Side-chain replacements in a minibinder against a YCII-related protein

A methionine on one of the target's helices, with small glycine and alanine residues around it, lay at the middle of the binding site. The target was a YCII-related domain-containing protein from a Chloroflexota bacterium, and the binder was a helical minibinder of 63 residues. All structures and outcomes came from computational prediction, and none was measured.

Target sequence: MAKFLFLMLGLPGQPNAGDEQTQAYNRAWGEYMGSLAERGALESGTPLEPVAKAVSSGSVSDAKLGTPDIYGYMVVNAASLADATAIAREAPHIALGGSTIVRPCIELRR

Starting binder sequence: MSYISRETARLLIRIFARIIRRKYGLRGRPLDKEEFLSFVKKNFPFYYDRVSEYYEDFKDASR

The predicted pose of the binder on its target:
């Protein structure tokens, strides 16, 4: 098993209206997270606020995160990048036009 | 989010308990409330307030 960073991007048509749509979306995330937990795949994750700063030596400025913007992250355990991308395709935001960048974490051998 | 339903909170408590037990090899043992909530706050902070609110109602799901 290895760890993978999921950067969850943009949600054209996000469920941000009404209580029922929000509750259905949250329930779908619960079910998705449940399936990952059964497989030992889910490590951590949270949605992110839309504000960001870029920091370098000598400057701090507001960051533009691109289009689409990053709105959340997860850390997922999977046997391979292929397995991780299959897991990423299952997430509720994908069907709504969102996307995910899946990137392997560098890990030292234990 | 404040919009997470009671039923979804029950599901989340079961999910997080399973993650903790798998990570720490704690098969079939009761989870300490403080350790459970600390784990959720650290690793899944978005859900912490709602899970904390419903923990006592659904701690059987954390088994």
């Amino acid at each position: 098993m290895a760890k993978f960073l999921f950067l969850m991007l943009g949600l054209p048509g996000q469920p941000n209206a009404g209580d029922e749509q929000t509750q259905a979306y949250n329930r779908a995330w619960g079910e998705y997270m449940g399936s990952l937990a059964e497989r030992g795949a889910l490590e951590s994750g949270t949605p992110l606020e839309p504000v960001a700063k870029a920091v370098s030596s000598g400057s701090v400025s507001d960051a533009k995160l691109g289009t689409p913007d990053i709105y959340g992250y997860m850390v997922v355990n999977a046997a391979s990048l292929a397995d991780a991308t299959a897991i990423a395709r299952e997430a509720p935001h994908i069907a709504l036009g969102g996307s995910t960048i899946v990137r392997p974490c560098i890990e030292l051998r234990r | 989010m404040s919009y997470i339903s009671r039923e979804t909170a029950r599901l989340l408590i079961r999910i997080f308990a399973r993650i903790i037990r798998r990570k720490y090899g704690l098969r079939g043992r009761p989870l300490d409330k403080e350790e459970f909530l600390s784990f959720v706050k650290k690793n899944f902070p978005f859900y912490y307030d709602r899970v904390s609110e419903y923990y006592e109602d659904f701690k059987d799901a954390s088994r």

The binder's first helix lay along the target's helical surface, with binder I15 and F16 against that methionine, M33. Further along the binder, N43 to F46 met the target strand running from E43 to P47, and Y47 reached back to M33. Each variant carried one replacement and was compared with the template, the best design up to that point.

The first variant carried R18I, which counted as a predicted upgrade to binding. In the binder's first helix, arginine had rested against target E38 without forming a salt bridge. Isoleucine lay against target A37 instead, and binder Y3 and L12 picked up contacts with target A17 and M33. A compact nonpolar side chain probably suited the alanine's methyl group better than a long, charged one. The variant became the template.

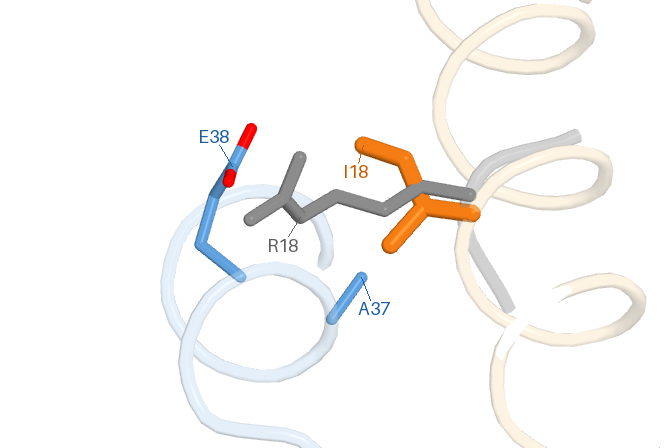
R18I beside target A37 and E38, with the old side chain in gray, the new one in orange and target residues in blue. In every panel, a dashed line is a polar contact in that particular model; a bond that most other predictions lack is treated as absent in the text.

Our model estimated that I18Y, at the same position, greatly diminished binding. Isoleucine had sat on target A37, but with tyrosine the binder could not be placed reliably, so there were no new contacts to read. A broad, rigid ring may have fitted poorly so close to the target helix. I18 stayed.

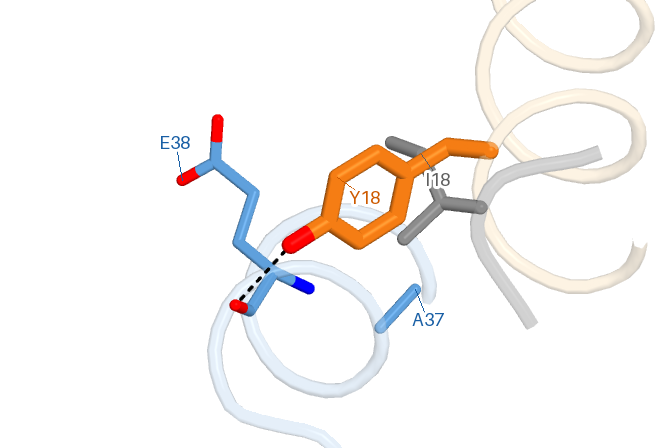
I18Y with target A37 and E38.

Swapping in I4T left the binder a weaker predicted partner for the target. Isoleucine, in the N-terminal loop, had leaned on target N26, whereas the smaller, more polar threonine held no lasting contact. Neighbouring Y3 lost its backbone hydrogen bond to N26 and its contact with target A17, and binder L12 left M33. The isoleucine seemed to help hold the loop down, and it was kept.

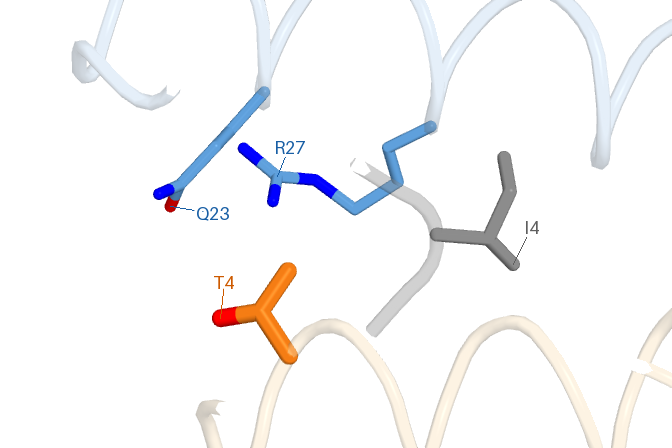
I4T near target Q23 and R27, with the old binder laid onto the new pose.

The computed outcome of K23N was a less stable complex. Lysine, late in the binder's first helix, had formed a salt bridge with target E43. Asparagine, shorter and uncharged, found no consistent partner. The binder shifted, and its Y3, I4 and L12 all lost contacts, suggesting that the charge pair helped position the whole helix. The template kept K23.

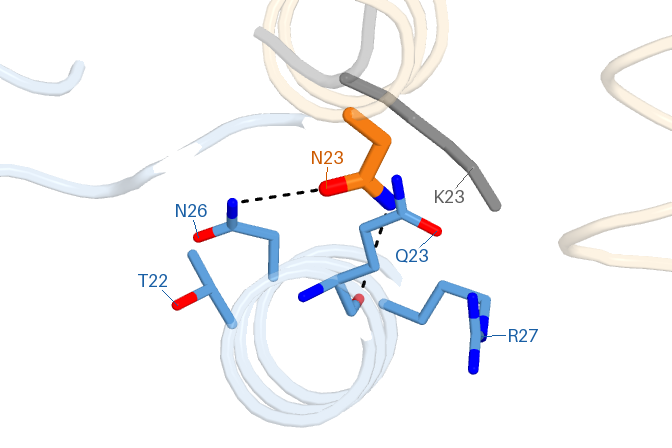
K23N with target T22, Q23, N26 and R27, the old binder laid onto the new pose.

For the P45N variant, predicted affinity declined sharply. Proline, at the start of the binder's third helix, had rested on target T46, and with asparagine no dependable binding arrangement emerged. Proline offers a nonpolar ring and restricts the backbone, and either property could have mattered beside the target strand. The replacement was dropped.

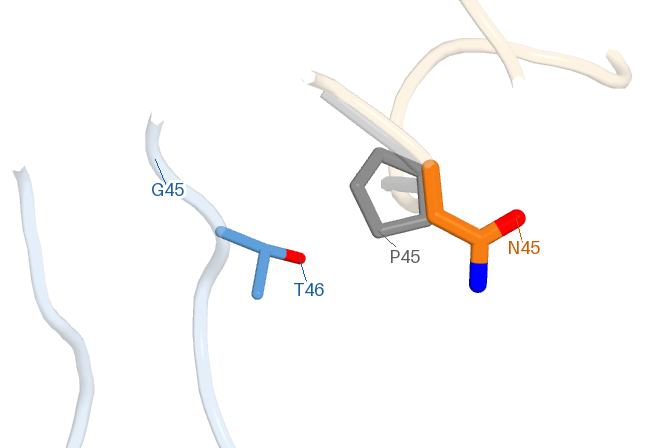
P45N with target G45 and T46.

I19V amounted to a large upgrade in modelled binding. Isoleucine in the first helix had touched target A37 and L42, while valine, one carbon smaller, touched only L42. Binder L12, F16 and F44 also lost contact with target M33, so the contacts did not account for the gain. The smaller side chain may have let the helix settle with less strain. This variant became the template, carrying I18 and V19.

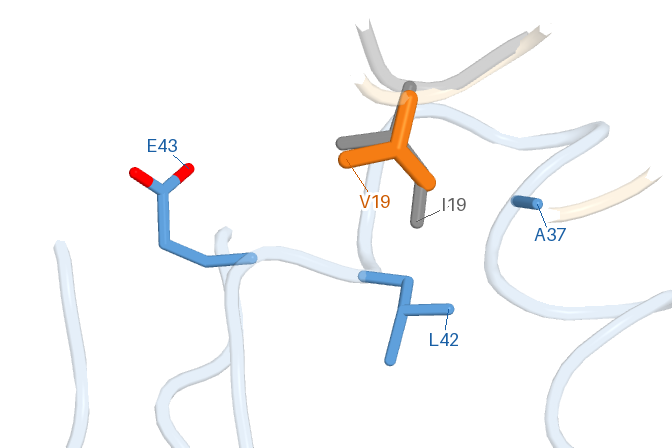
I19V with target A37, L42 and E43.

By our model's estimate, S5D left binding essentially unchanged. Serine in the N-terminal loop had only grazed target Q23, and aspartate formed a salt bridge with target R27. A charge pair at the edge of an interface often gains little over the same groups in water, which may have applied here. S5 was retained.

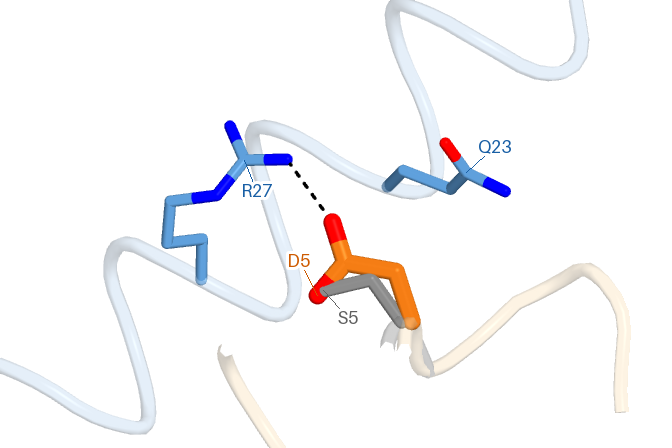
S5D with target Q23 and R27.

Swapping in F44Y made for a much weaker binder in the prediction. Phenylalanine, in the loop before the third helix, had lain across target L42, E43 and S44. With tyrosine, the modelled complex was too uncertain to interpret. The only addition was a hydroxyl, which perhaps lacked room or a hydrogen-bond partner against this stretch of the target. F44 stayed.

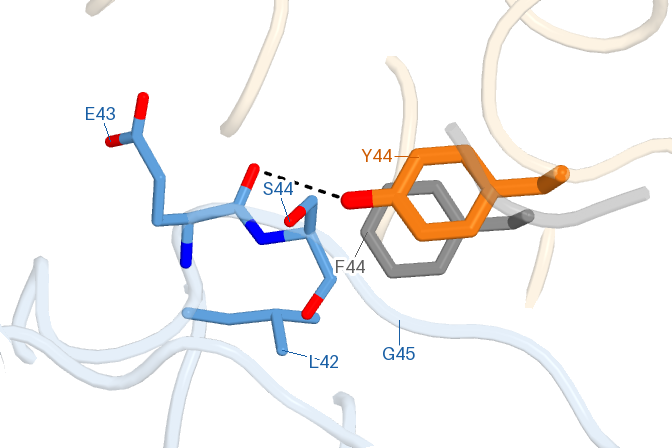
F44Y with target L42, E43, S44 and G45.

The outcome of Y47E was a strong predicted destabilization of the complex. Tyrosine in the third helix had covered target M33, and the glutamate variant yielded no trustworthy pose. Aromatic rings pair well with methionine, so putting a charge there probably removed useful packing and added a cost for shedding water. The template was unchanged.

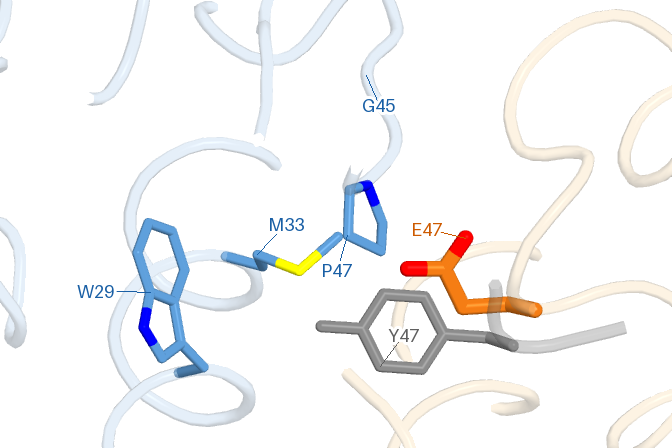
Y47E with target W29, M33, G45 and P47.

For the I15A variant, the computed affinity improved. Isoleucine in the first helix had pressed on target G30, M33 and G34, whereas alanine only brushed M33, G34 and A37. Binder F16 now reached target M33 and L42, and binder T8 met target R27, although binder L11 left target E31. Glycines leave a helix surface flat, and a small side chain opposite them plausibly let its neighbours come closer. A15 joined I18 and V19 in the template.

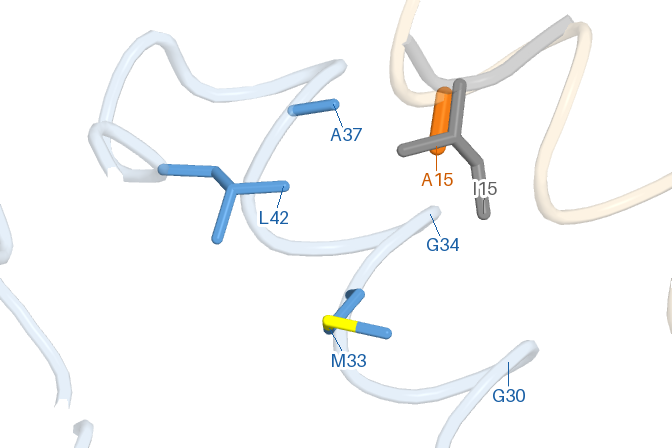
I15A with target G30, M33, G34, A37 and L42.

K41R came out as a neutral replacement for predicted binding. Neither lysine nor arginine at this position in the binder's second helix had a persistent contact with the target, and the charge was conserved. It was not carried forward.

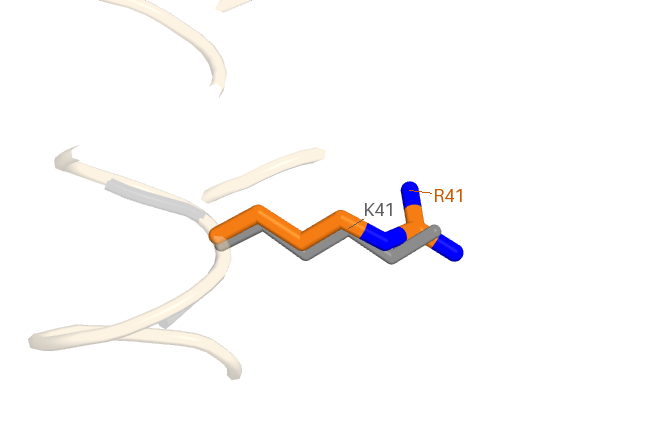
K41R, with no target residue close enough to be drawn.

Our model estimated that S5P made no real difference to binding. Proline sat more fully against target Q23 than serine had, but binder L11, N43 and F44 lost contacts with target G30, S44 and M33, respectively. With serine, aspartate and proline all faring alike, this loop position appeared tolerant. The serine remained.

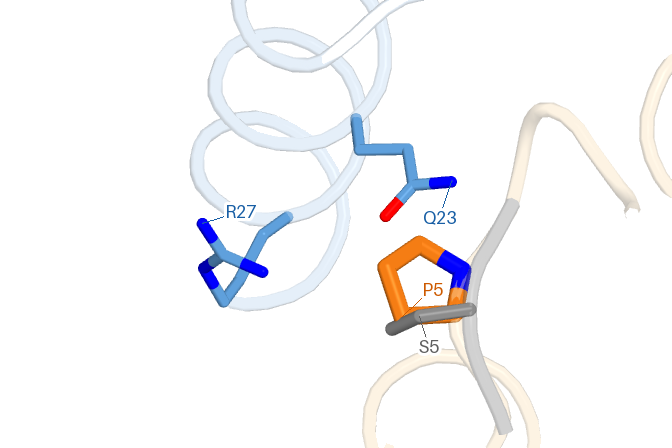
S5P with target Q23 and R27.

Swapping in F46M gave a far weaker predicted binder. Phenylalanine in the third helix had packed against target P47 while making a backbone hydrogen bond to target T46. Methionine kept the P47 contact but not the bond. Binder L12 gained contacts with target G30 and M33, while binder L11 and F16 lost theirs with the same residues, and binder S2 lost its backbone hydrogen bond to target Q23. The flat ring may have set the binder's position in a way that a flexible chain could not. F46 was kept.

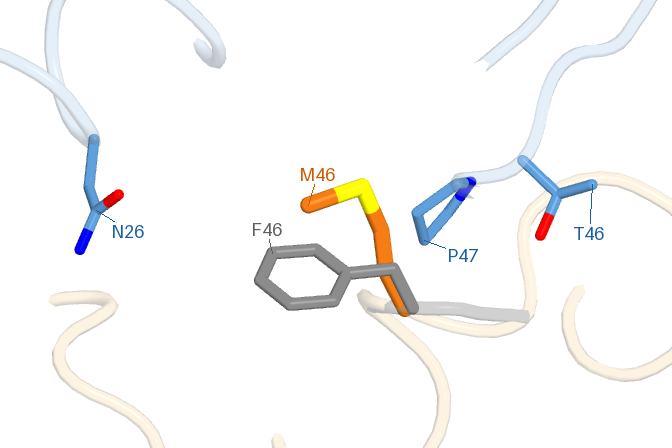
F46M with target N26, T46 and P47.

The modelled outcome of Y24E was a complex about as stable as before. At the end of the first helix, neither tyrosine nor glutamate engaged the target steadily, though neighbouring K23 gained some packing against target E43. The same chemical change had been costly at binder position 47, where the ring did touch the target. Y24 stayed in the template.

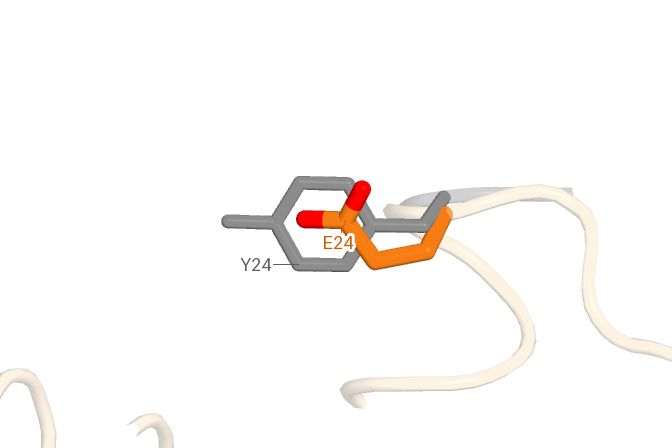
Y24E, with no target residue close enough to be drawn.

For the L11F variant, the expected affinity declined. Leucine in the first helix had fitted against target R27 and G30, but phenylalanine only skimmed target E31. Binder Y3 gained a contact with target A17, while binder F44 lost target M33. The ring was probably too bulky to take leucine's place over the glycine, and L11 was retained.

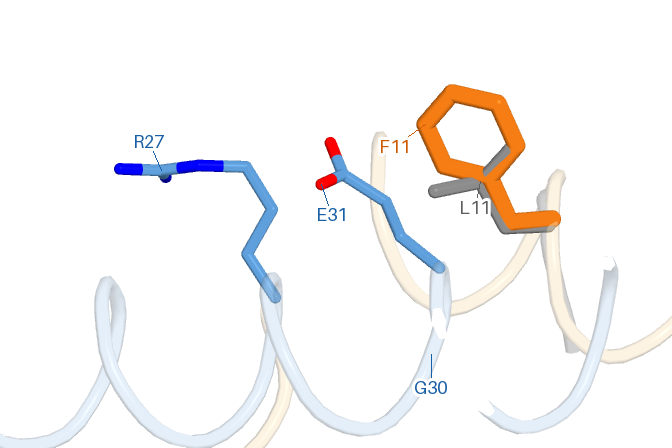
L11F with target R27, G30 and E31.

F46L registered as a large downgrade to predicted binding. Like methionine, leucine still touched target P47 but lost the backbone hydrogen bond to target T46, and binder S2 again lost its bond to target Q23. Binder Y3 traded target T22 for A17, and binder L12 reached target G30. Since neither a flexible nor a branched nonpolar side chain stood in for phenylalanine, the ring's shape seemed to matter beyond its hydrophobicity. The template kept F46.

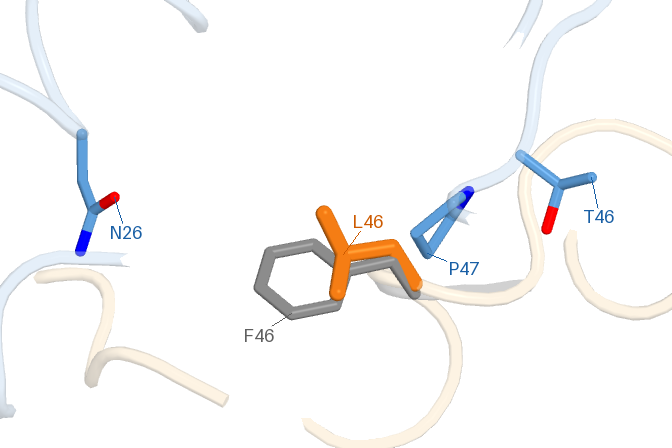
F46L with target N26, T46 and P47.

The best design overall combined R18I, I19V and I15A. It was predicted to bind far better than the starting design, with a confidently modelled interface.

Final binder sequence: MSYISRETARLLIRAFAIVIRRKYGLRGRPLDKEEFLSFVKKNFPFYYDRVSEYYEDFKDASR

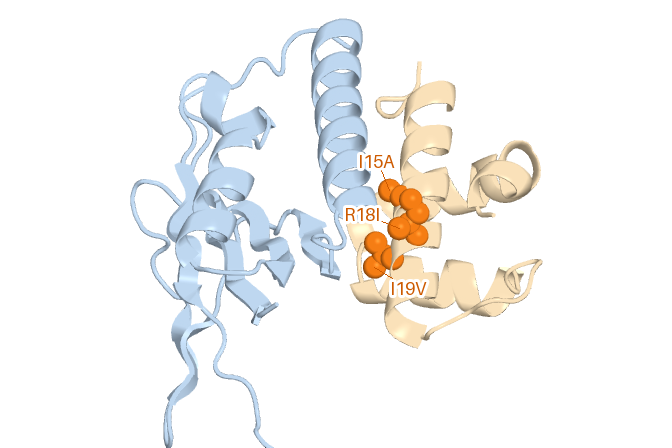
The final complex, with the target in pale blue, the binder in pale orange and the side chains that differ from the start as orange spheres.

Along the target's G30 to L42 surface, the predictions favored modestly sized nonpolar side chains on the binder's first helix: leucine at 11, alanine at 15, isoleucine at 18 and valine at 19. They disfavored aromatic rings at 11 and 18. They also favored keeping isoleucine at binder position 4 against target N26, and lysine at 23 to pair with target E43.

At the target strand and M33, the predictions favored leaving binder F44, P45, F46 and Y47 intact, along with the nearby backbone hydrogen bonds to target G45 and T46. The changes to avoid there were an added hydroxyl at 44, asparagine for the proline, an aliphatic side chain at 46 and a negative charge at 47. Binder positions 5, 24 and 41 tolerated the replacements tried but offered no predicted gain.